A phenylalanine on one of the target's strands lies at the center of this site, offering its ring to one binder loop and its backbone to another. The target is acetolactate synthase from Rhodobacterales, possibly just one domain of it, and the binder is a nanobody of 126 residues.

Target sequence: MHLSDVLLDNNPGELWVRFRFIAPKIGSDIGRIGYDVASVDMEHLCQTLAVTYVAKYELDAARVVISLSDRPIEFGRTSPDATQFFEAYRLEQSRCIWEGL

Starting nanobody: QVQLQESGGGLVQAGGSLRLSCAASGGTSRIGQMAWFRQAPGKAREFAAGIEIYEGATDYEDSVKGRFTISRDNAKNTMYLQMNSLKPEDTAVYYCAALRSGEYIPGVSADEVNYWGKGTQVTVSS

Every structure here is a computed model, and every outcome a prediction drawn from such models, not a measurement. Numbering runs sequentially along each chain and follows no antibody scheme.

That phenylalanine is the target's F86. In the starting design, the binder's CDR2 gathers around it with E52, Y54 and E55, while CDR3 pairs its backbone with the target's Q84 and F86. From CDR1, the binder's R30 forms a salt bridge with the target's E87.

The first candidate, E55Y in CDR2, is predicted to weaken binding greatly. The glutamate forms a salt bridge with the target's R20, hydrogen-bonds to the backbone of G76, and lies against F75 and F86. With tyrosine, the model finds no reliable placement for the binder. A ring might seem at home between phenylalanines, but it is bulkier and lacks the charge that probably anchors this position.

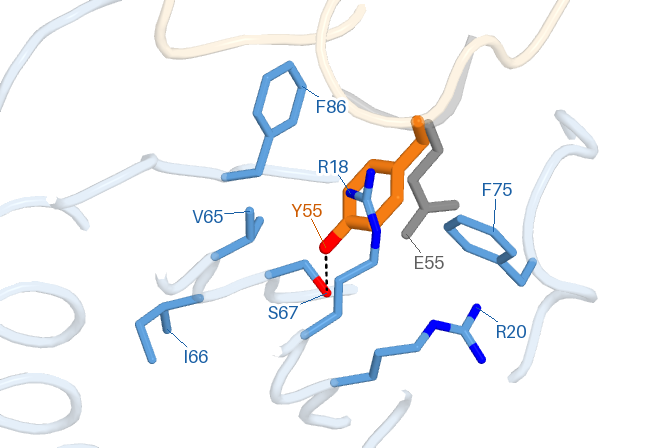
The binder's E55Y near target R20, F75 and F86, with the old side chain in gray, the new one in orange and target residues in blue. Here and below, any dashes link polar atoms that lie close in one sampled model; the text counts only contacts that most of the models share.

S101T with Y104W, both in CDR3, is in a word worse, by the prediction. The binder's S101 only grazes the target's Y35, and threonine finds no lasting partner. Tryptophan keeps the backbone hydrogen bond to the target's Q84 but gives up the tyrosine's contact with T78. CDR2 also changes its grip: T58 gains hydrogen bonds to the target's T78, while Y54, E55 and A57 each lose contact with part of the site. The blame cannot be assigned to either mutation alone.

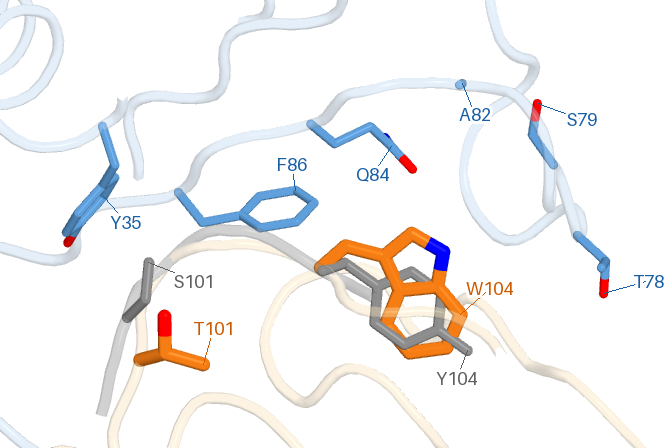
The binder's S101T and Y104W, with target Y35, T78, Q84 and F86.

After Y54L, the binder is predicted to hold the target more tightly than the starting design does. Leucine preserves this CDR2 position's backbone hydrogen bond to the target's R18 and its packing on F86, E87, A88 and L101, and adds W16 and V65. A branched aliphatic side chain seems to settle into this largely hydrophobic patch better than a flat ring. This candidate becomes the best design so far.

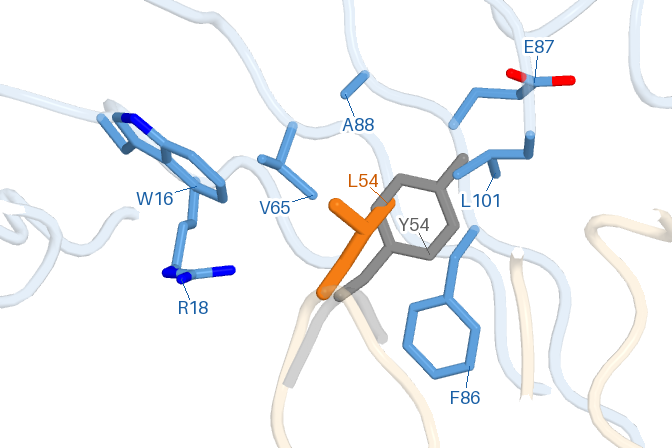
The binder's Y54L among target W16, R18, V65, F86 and A88.

For L54F, the predicted outcome is a loss of affinity. Phenylalanine returns to the contacts tyrosine made, without the target's W16 and V65. That suggests the ring's shape, more than the hydroxyl, was tyrosine's limitation. Leucine stays.

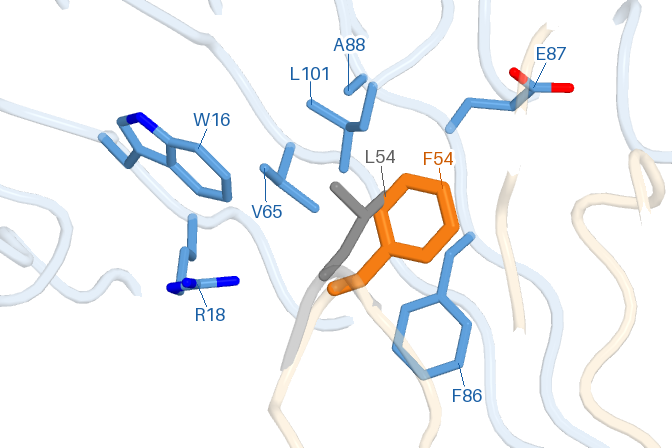
The binder's L54F, with target W16, V65, F86 and L101.

With G102V, modeled engagement of the target falls sharply. This CDR3 glycine makes a backbone-to-backbone hydrogen bond with the target's F86, and the valine variant has no dependable bound arrangement. Where main chains approach so closely, a branched side chain probably has no room, or disfavors the conformation the loop needs.

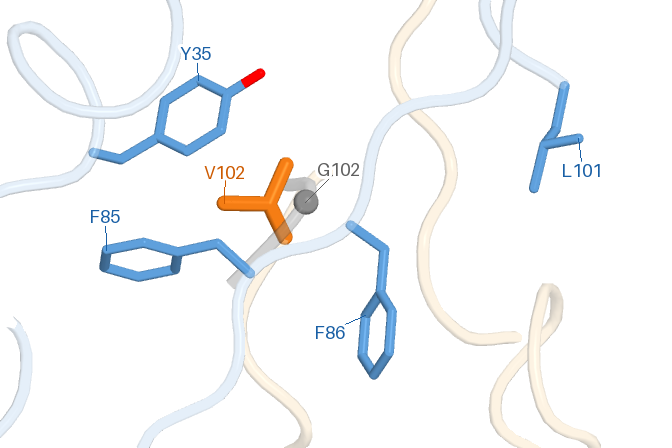
The binder's G102V beside target Y35, F85 and F86.

I31V in CDR1 leaves predicted binding about where it is. Both side chains merely brush the target's L101, so removing a methyl group appears to cost little. With nothing gained, isoleucine is kept.

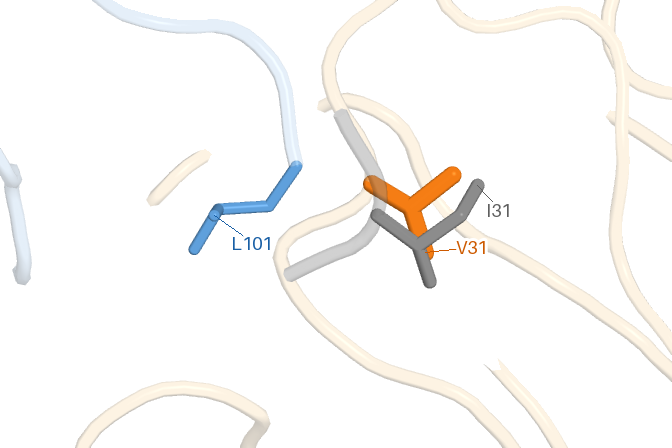
The binder's I31V near target L101.

The computed verdict on E103V is much worse. This CDR3 glutamate forms a salt bridge with the target's R32 and rests against Y35 and F85. Valine leaves the model unable to dock the binder convincingly, plausibly because it has neither the charge for the arginine nor the length to lie along the rings.

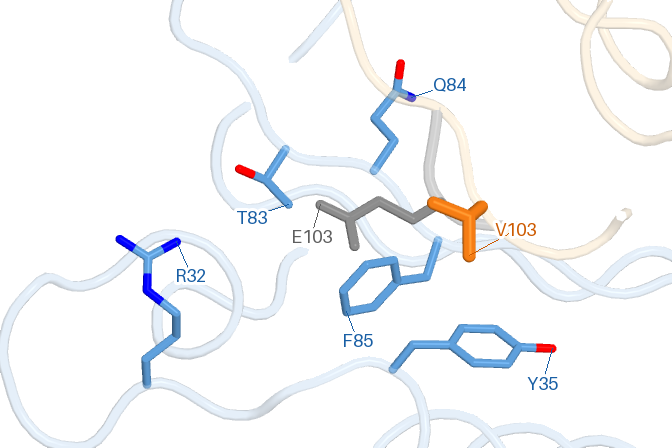
The binder's E103V, with target R32, Y35 and F85.

With R30G and R100P together, the binder is expected to hold on far more loosely than the best design so far. In that design, the binder's R30 only skims the target's W98, G100 and L101, and its R100 has no consistent partner. The new glycine bonds to the backbone of the target's E99, and the proline packs on L101. The binder's S101 and Y115 also gain contacts, but its Y104 and P106 leave the target's T78 and P80. Adding a flexible glycine and a rigid proline may reshape both loops, and the new contacts evidently do not compensate.

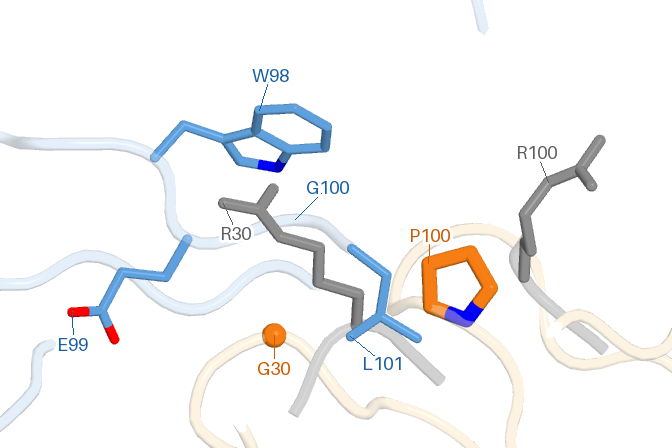
The binder's R30G and R100P, with target W98, E99, G100 and L101.

For L54V with Y104F, the prediction is a large loss of affinity. No credible complex emerges to replace the leucine's packing around the target's W16 and V65, or the tyrosine's on T78. One mutation shortens a well-seated side chain and the other removes a hydroxyl, and this candidate cannot separate their effects.

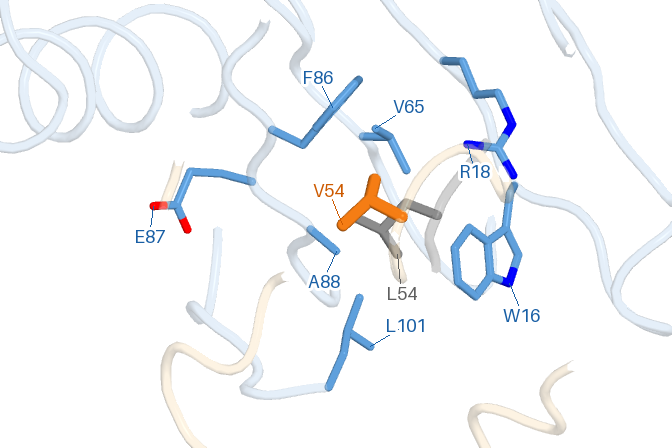
The binder's L54V, with target W16, V65, F86 and A88.

Under R30Q, predicted engagement drops steeply, and the binder's position becomes uncertain. The arginine's light touch on the target's W98, G100 and L101 hardly explains this. It does pair with the target's E87 in the starting design, however, so its charge may matter more than the current contacts suggest.

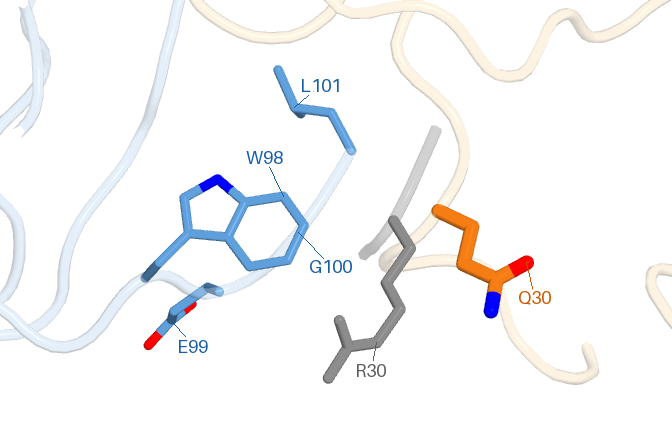
The binder's R30Q near target W98, G100 and L101.

G32A in the binder's CDR1 weakens modeled binding severely. Glycine has only a glancing contact with the target's L101, and alanine has no persistent one. So small a contact cannot account for the result; perhaps the loop needs glycine's backbone freedom.

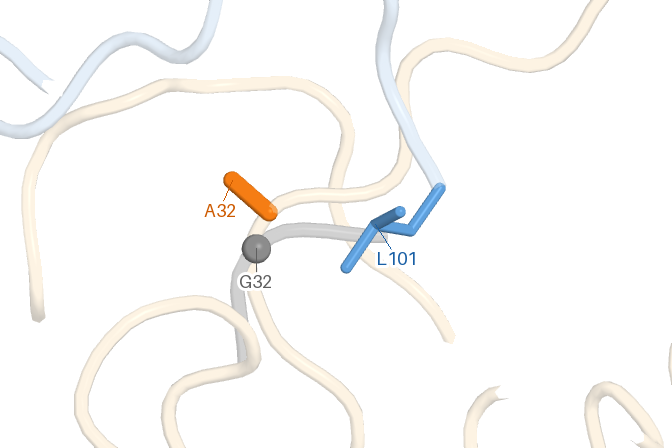
The binder's G32A near target L101.

E55L, summed up, is far worse in the prediction. In the best design so far, the glutamate pairs with the target's R20, hydrogen-bonds to S67 and packs on F75 and F86. Leucine, like tyrosine, yields no trustworthy complex. Since an aliphatic and an aromatic replacement both fare badly, the carboxylate is the likely requirement.

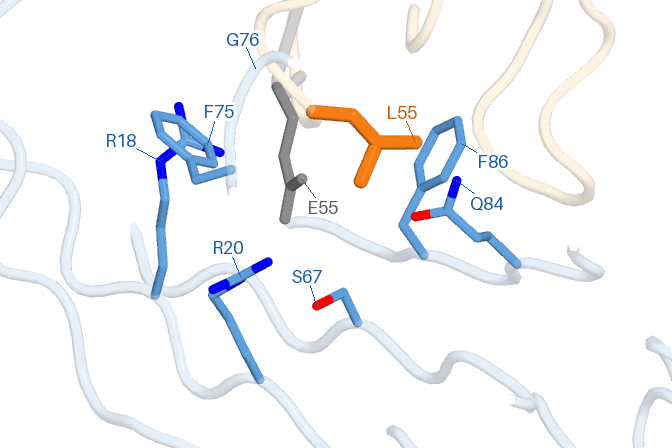
The binder's E55L, with target R20, S67, F75 and F86.

After A57P and Y104W, the binder is computed to grip more tightly than the best design so far. In CDR2, proline trades alanine's contacts with the target's R77 and T78 for one with F86. Tryptophan leaves the target's T78 and packs on Q84, keeping the backbone hydrogen bond there. Elsewhere the binder's N74 reaches the target's W16, and its P106 lets go of P80. Y104W has now appeared in both a losing and a winning pair, so its own contribution is unclear. Both mutations are carried forward.

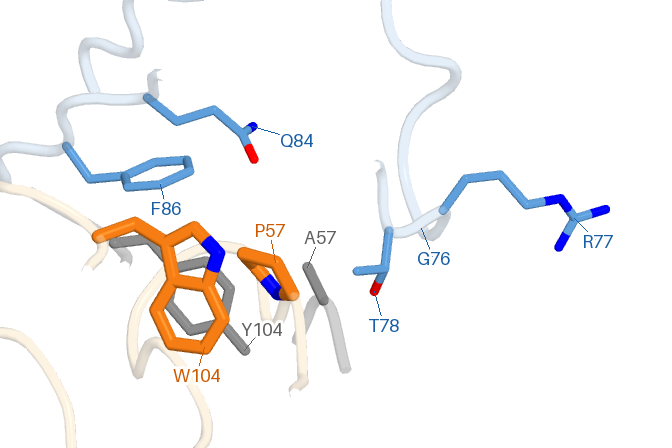
The binder's A57P and Y104W, with target R77, T78, Q84 and F86.

For N114D in CDR3, the predicted outcome is essentially no change in affinity. Neither residue makes sustained contact with the target, so the added charge has no evident partner. The binder's P57 and W104 lose their packing on the target's F86 and Q84 at no apparent cost. Asparagine is retained.

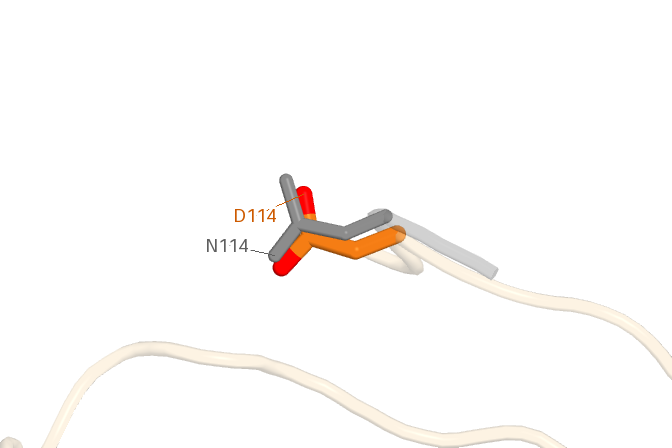
The binder's N114D, with no target residue close enough to be drawn.

With E52D, computed engagement wanes drastically, leaving no well-defined complex. The CDR2 glutamate packs on the target's F86. Aspartate keeps the charge but is a methylene shorter, so reach or exact placement of the carboxylate probably matters.

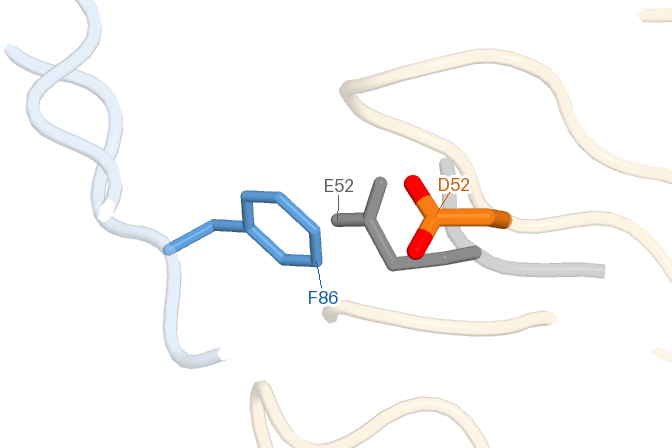
The binder's E52D beside target F86.

E52Q combined with L54R is predicted to weaken binding heavily, and the model cannot settle on a placement. Glutamine neutralizes a side chain lying on the target's F86, while arginine brings a long, charged group to leucine's patch of W16, V65 and A88. Either could be responsible.

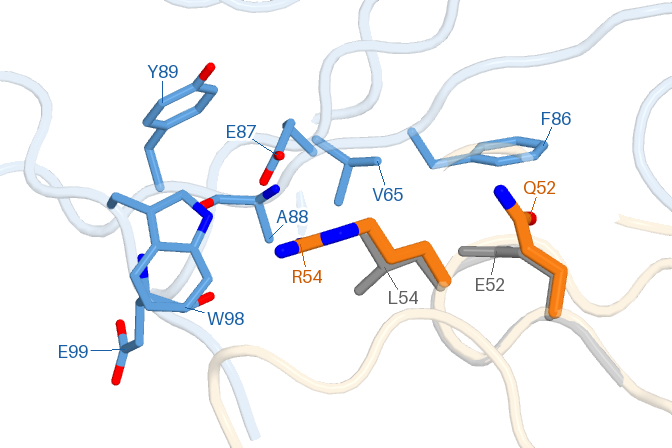
The binder's E52Q and L54R, laid onto the earlier design's pose, with target V65, F86, E87 and A88.

L54V by itself comes out much worse in the model. Valine keeps the backbone hydrogen bond to the target's R18 and still touches V65, F86 and A88, but loses W16 and E87. It seems too short to fill the patch, which could also explain the earlier result with Y104F. Of the side chains seen docked here, only leucine reaches the target's W16.

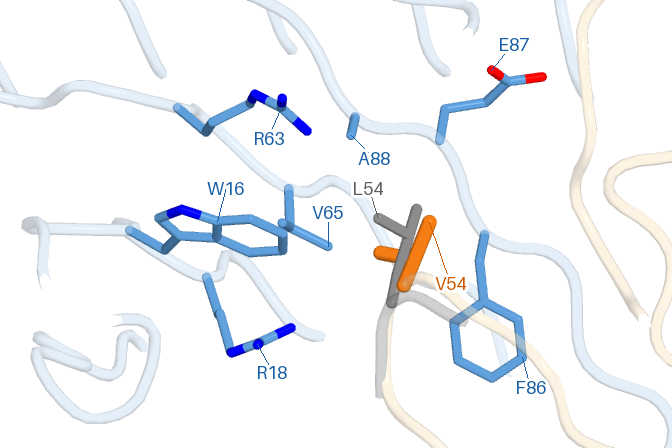
The binder's L54V among target W16, R18, V65, E87 and A88.

After P57I, the binder is expected to hold on more tightly than the best design so far. Proline touches only the target's F86, whereas isoleucine keeps that contact and also covers G76, R77 and T78. The larger hydrophobic side chain appears to bridge the strand and the neighboring loop, outweighing the loss of the binder's W104 packing on Q84. Isoleucine is carried forward.

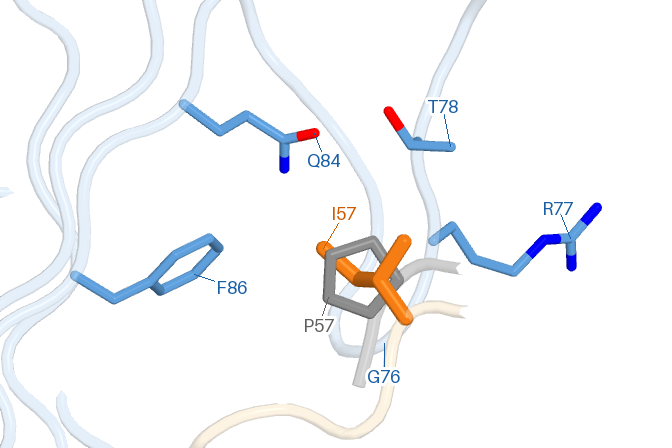
The binder's P57I, with target G76, R77, T78 and F86.

For E103N, the prediction is a loss of affinity. Asparagine still packs on the target's Y35 and F85, but the salt bridge to R32 is gone. A backbone hydrogen bond from the binder's G102 to Y35 and renewed packing of W104 on Q84 do not make up for it. The loss is milder than with valine, suggesting that both packing and charge count. Glutamate stays.

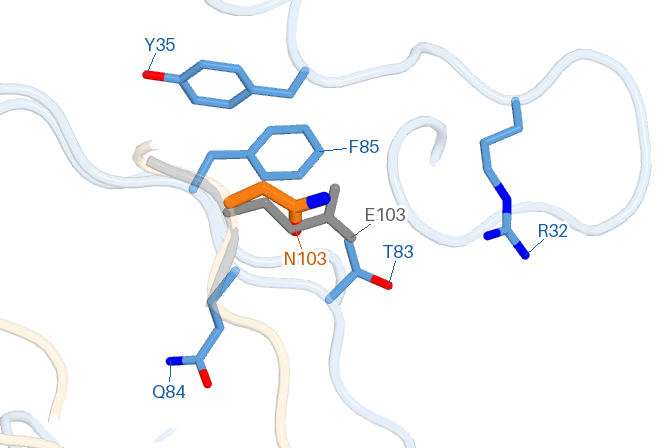
The binder's E103N, with target R32, Y35 and F85.

The best design overall differs from the start by Y54L, A57I (by way of proline) and Y104W. It is predicted to bind far better than the starting nanobody, and its interface is modeled with confidence.

Final nanobody: QVQLQESGGGLVQAGGSLRLSCAASGGTSRIGQMAWFRQAPGKAREFAAGIEILEGITDYEDSVKGRFTISRDNAKNTMYLQMNSLKPEDTAVYYCAALRSGEWIPGVSADEVNYWGKGTQVTVSS

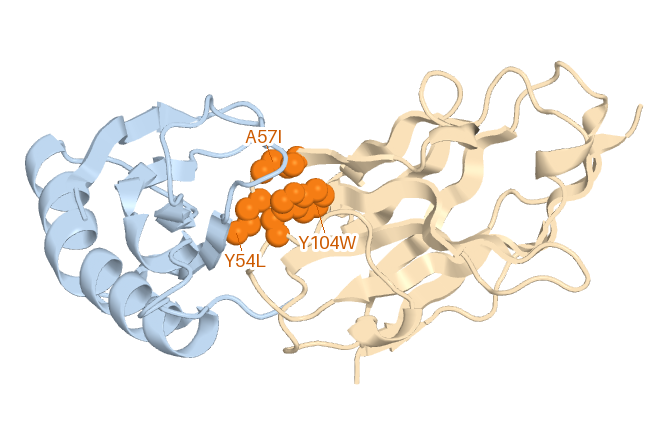
The final complex, with the target in pale blue, the binder in pale orange and side chains that differ from the start as orange spheres.

The predictions favor a binder that surrounds the target's F86 with well-fitted side chains. At binder position 54 that means leucine, reaching the target's W16 and V65; rings do less well, and valine far less. At 57 it means isoleucine, spanning from the target's F86 to the G76–T78 loop. Position 52 favors glutamate over the shorter aspartate.

Around this core, the models favor complementary charges: binder E55 against target R20, binder E103 against target R32, and binder R30, which in the final complex again pairs with target E87. CDR3 is best left free to pair its backbone with the target's strand, with glycine at 102 and an aromatic residue at 104, though tryptophan's advantage over tyrosine is not established. Binder positions 31 and 114 tolerate the conservative changes tried. The changes to avoid, by these predictions, are neutralizing the salt-bridging residues, shortening the side chains at 52 and 54, and adding bulk to the binder's glycines at 32 and 102.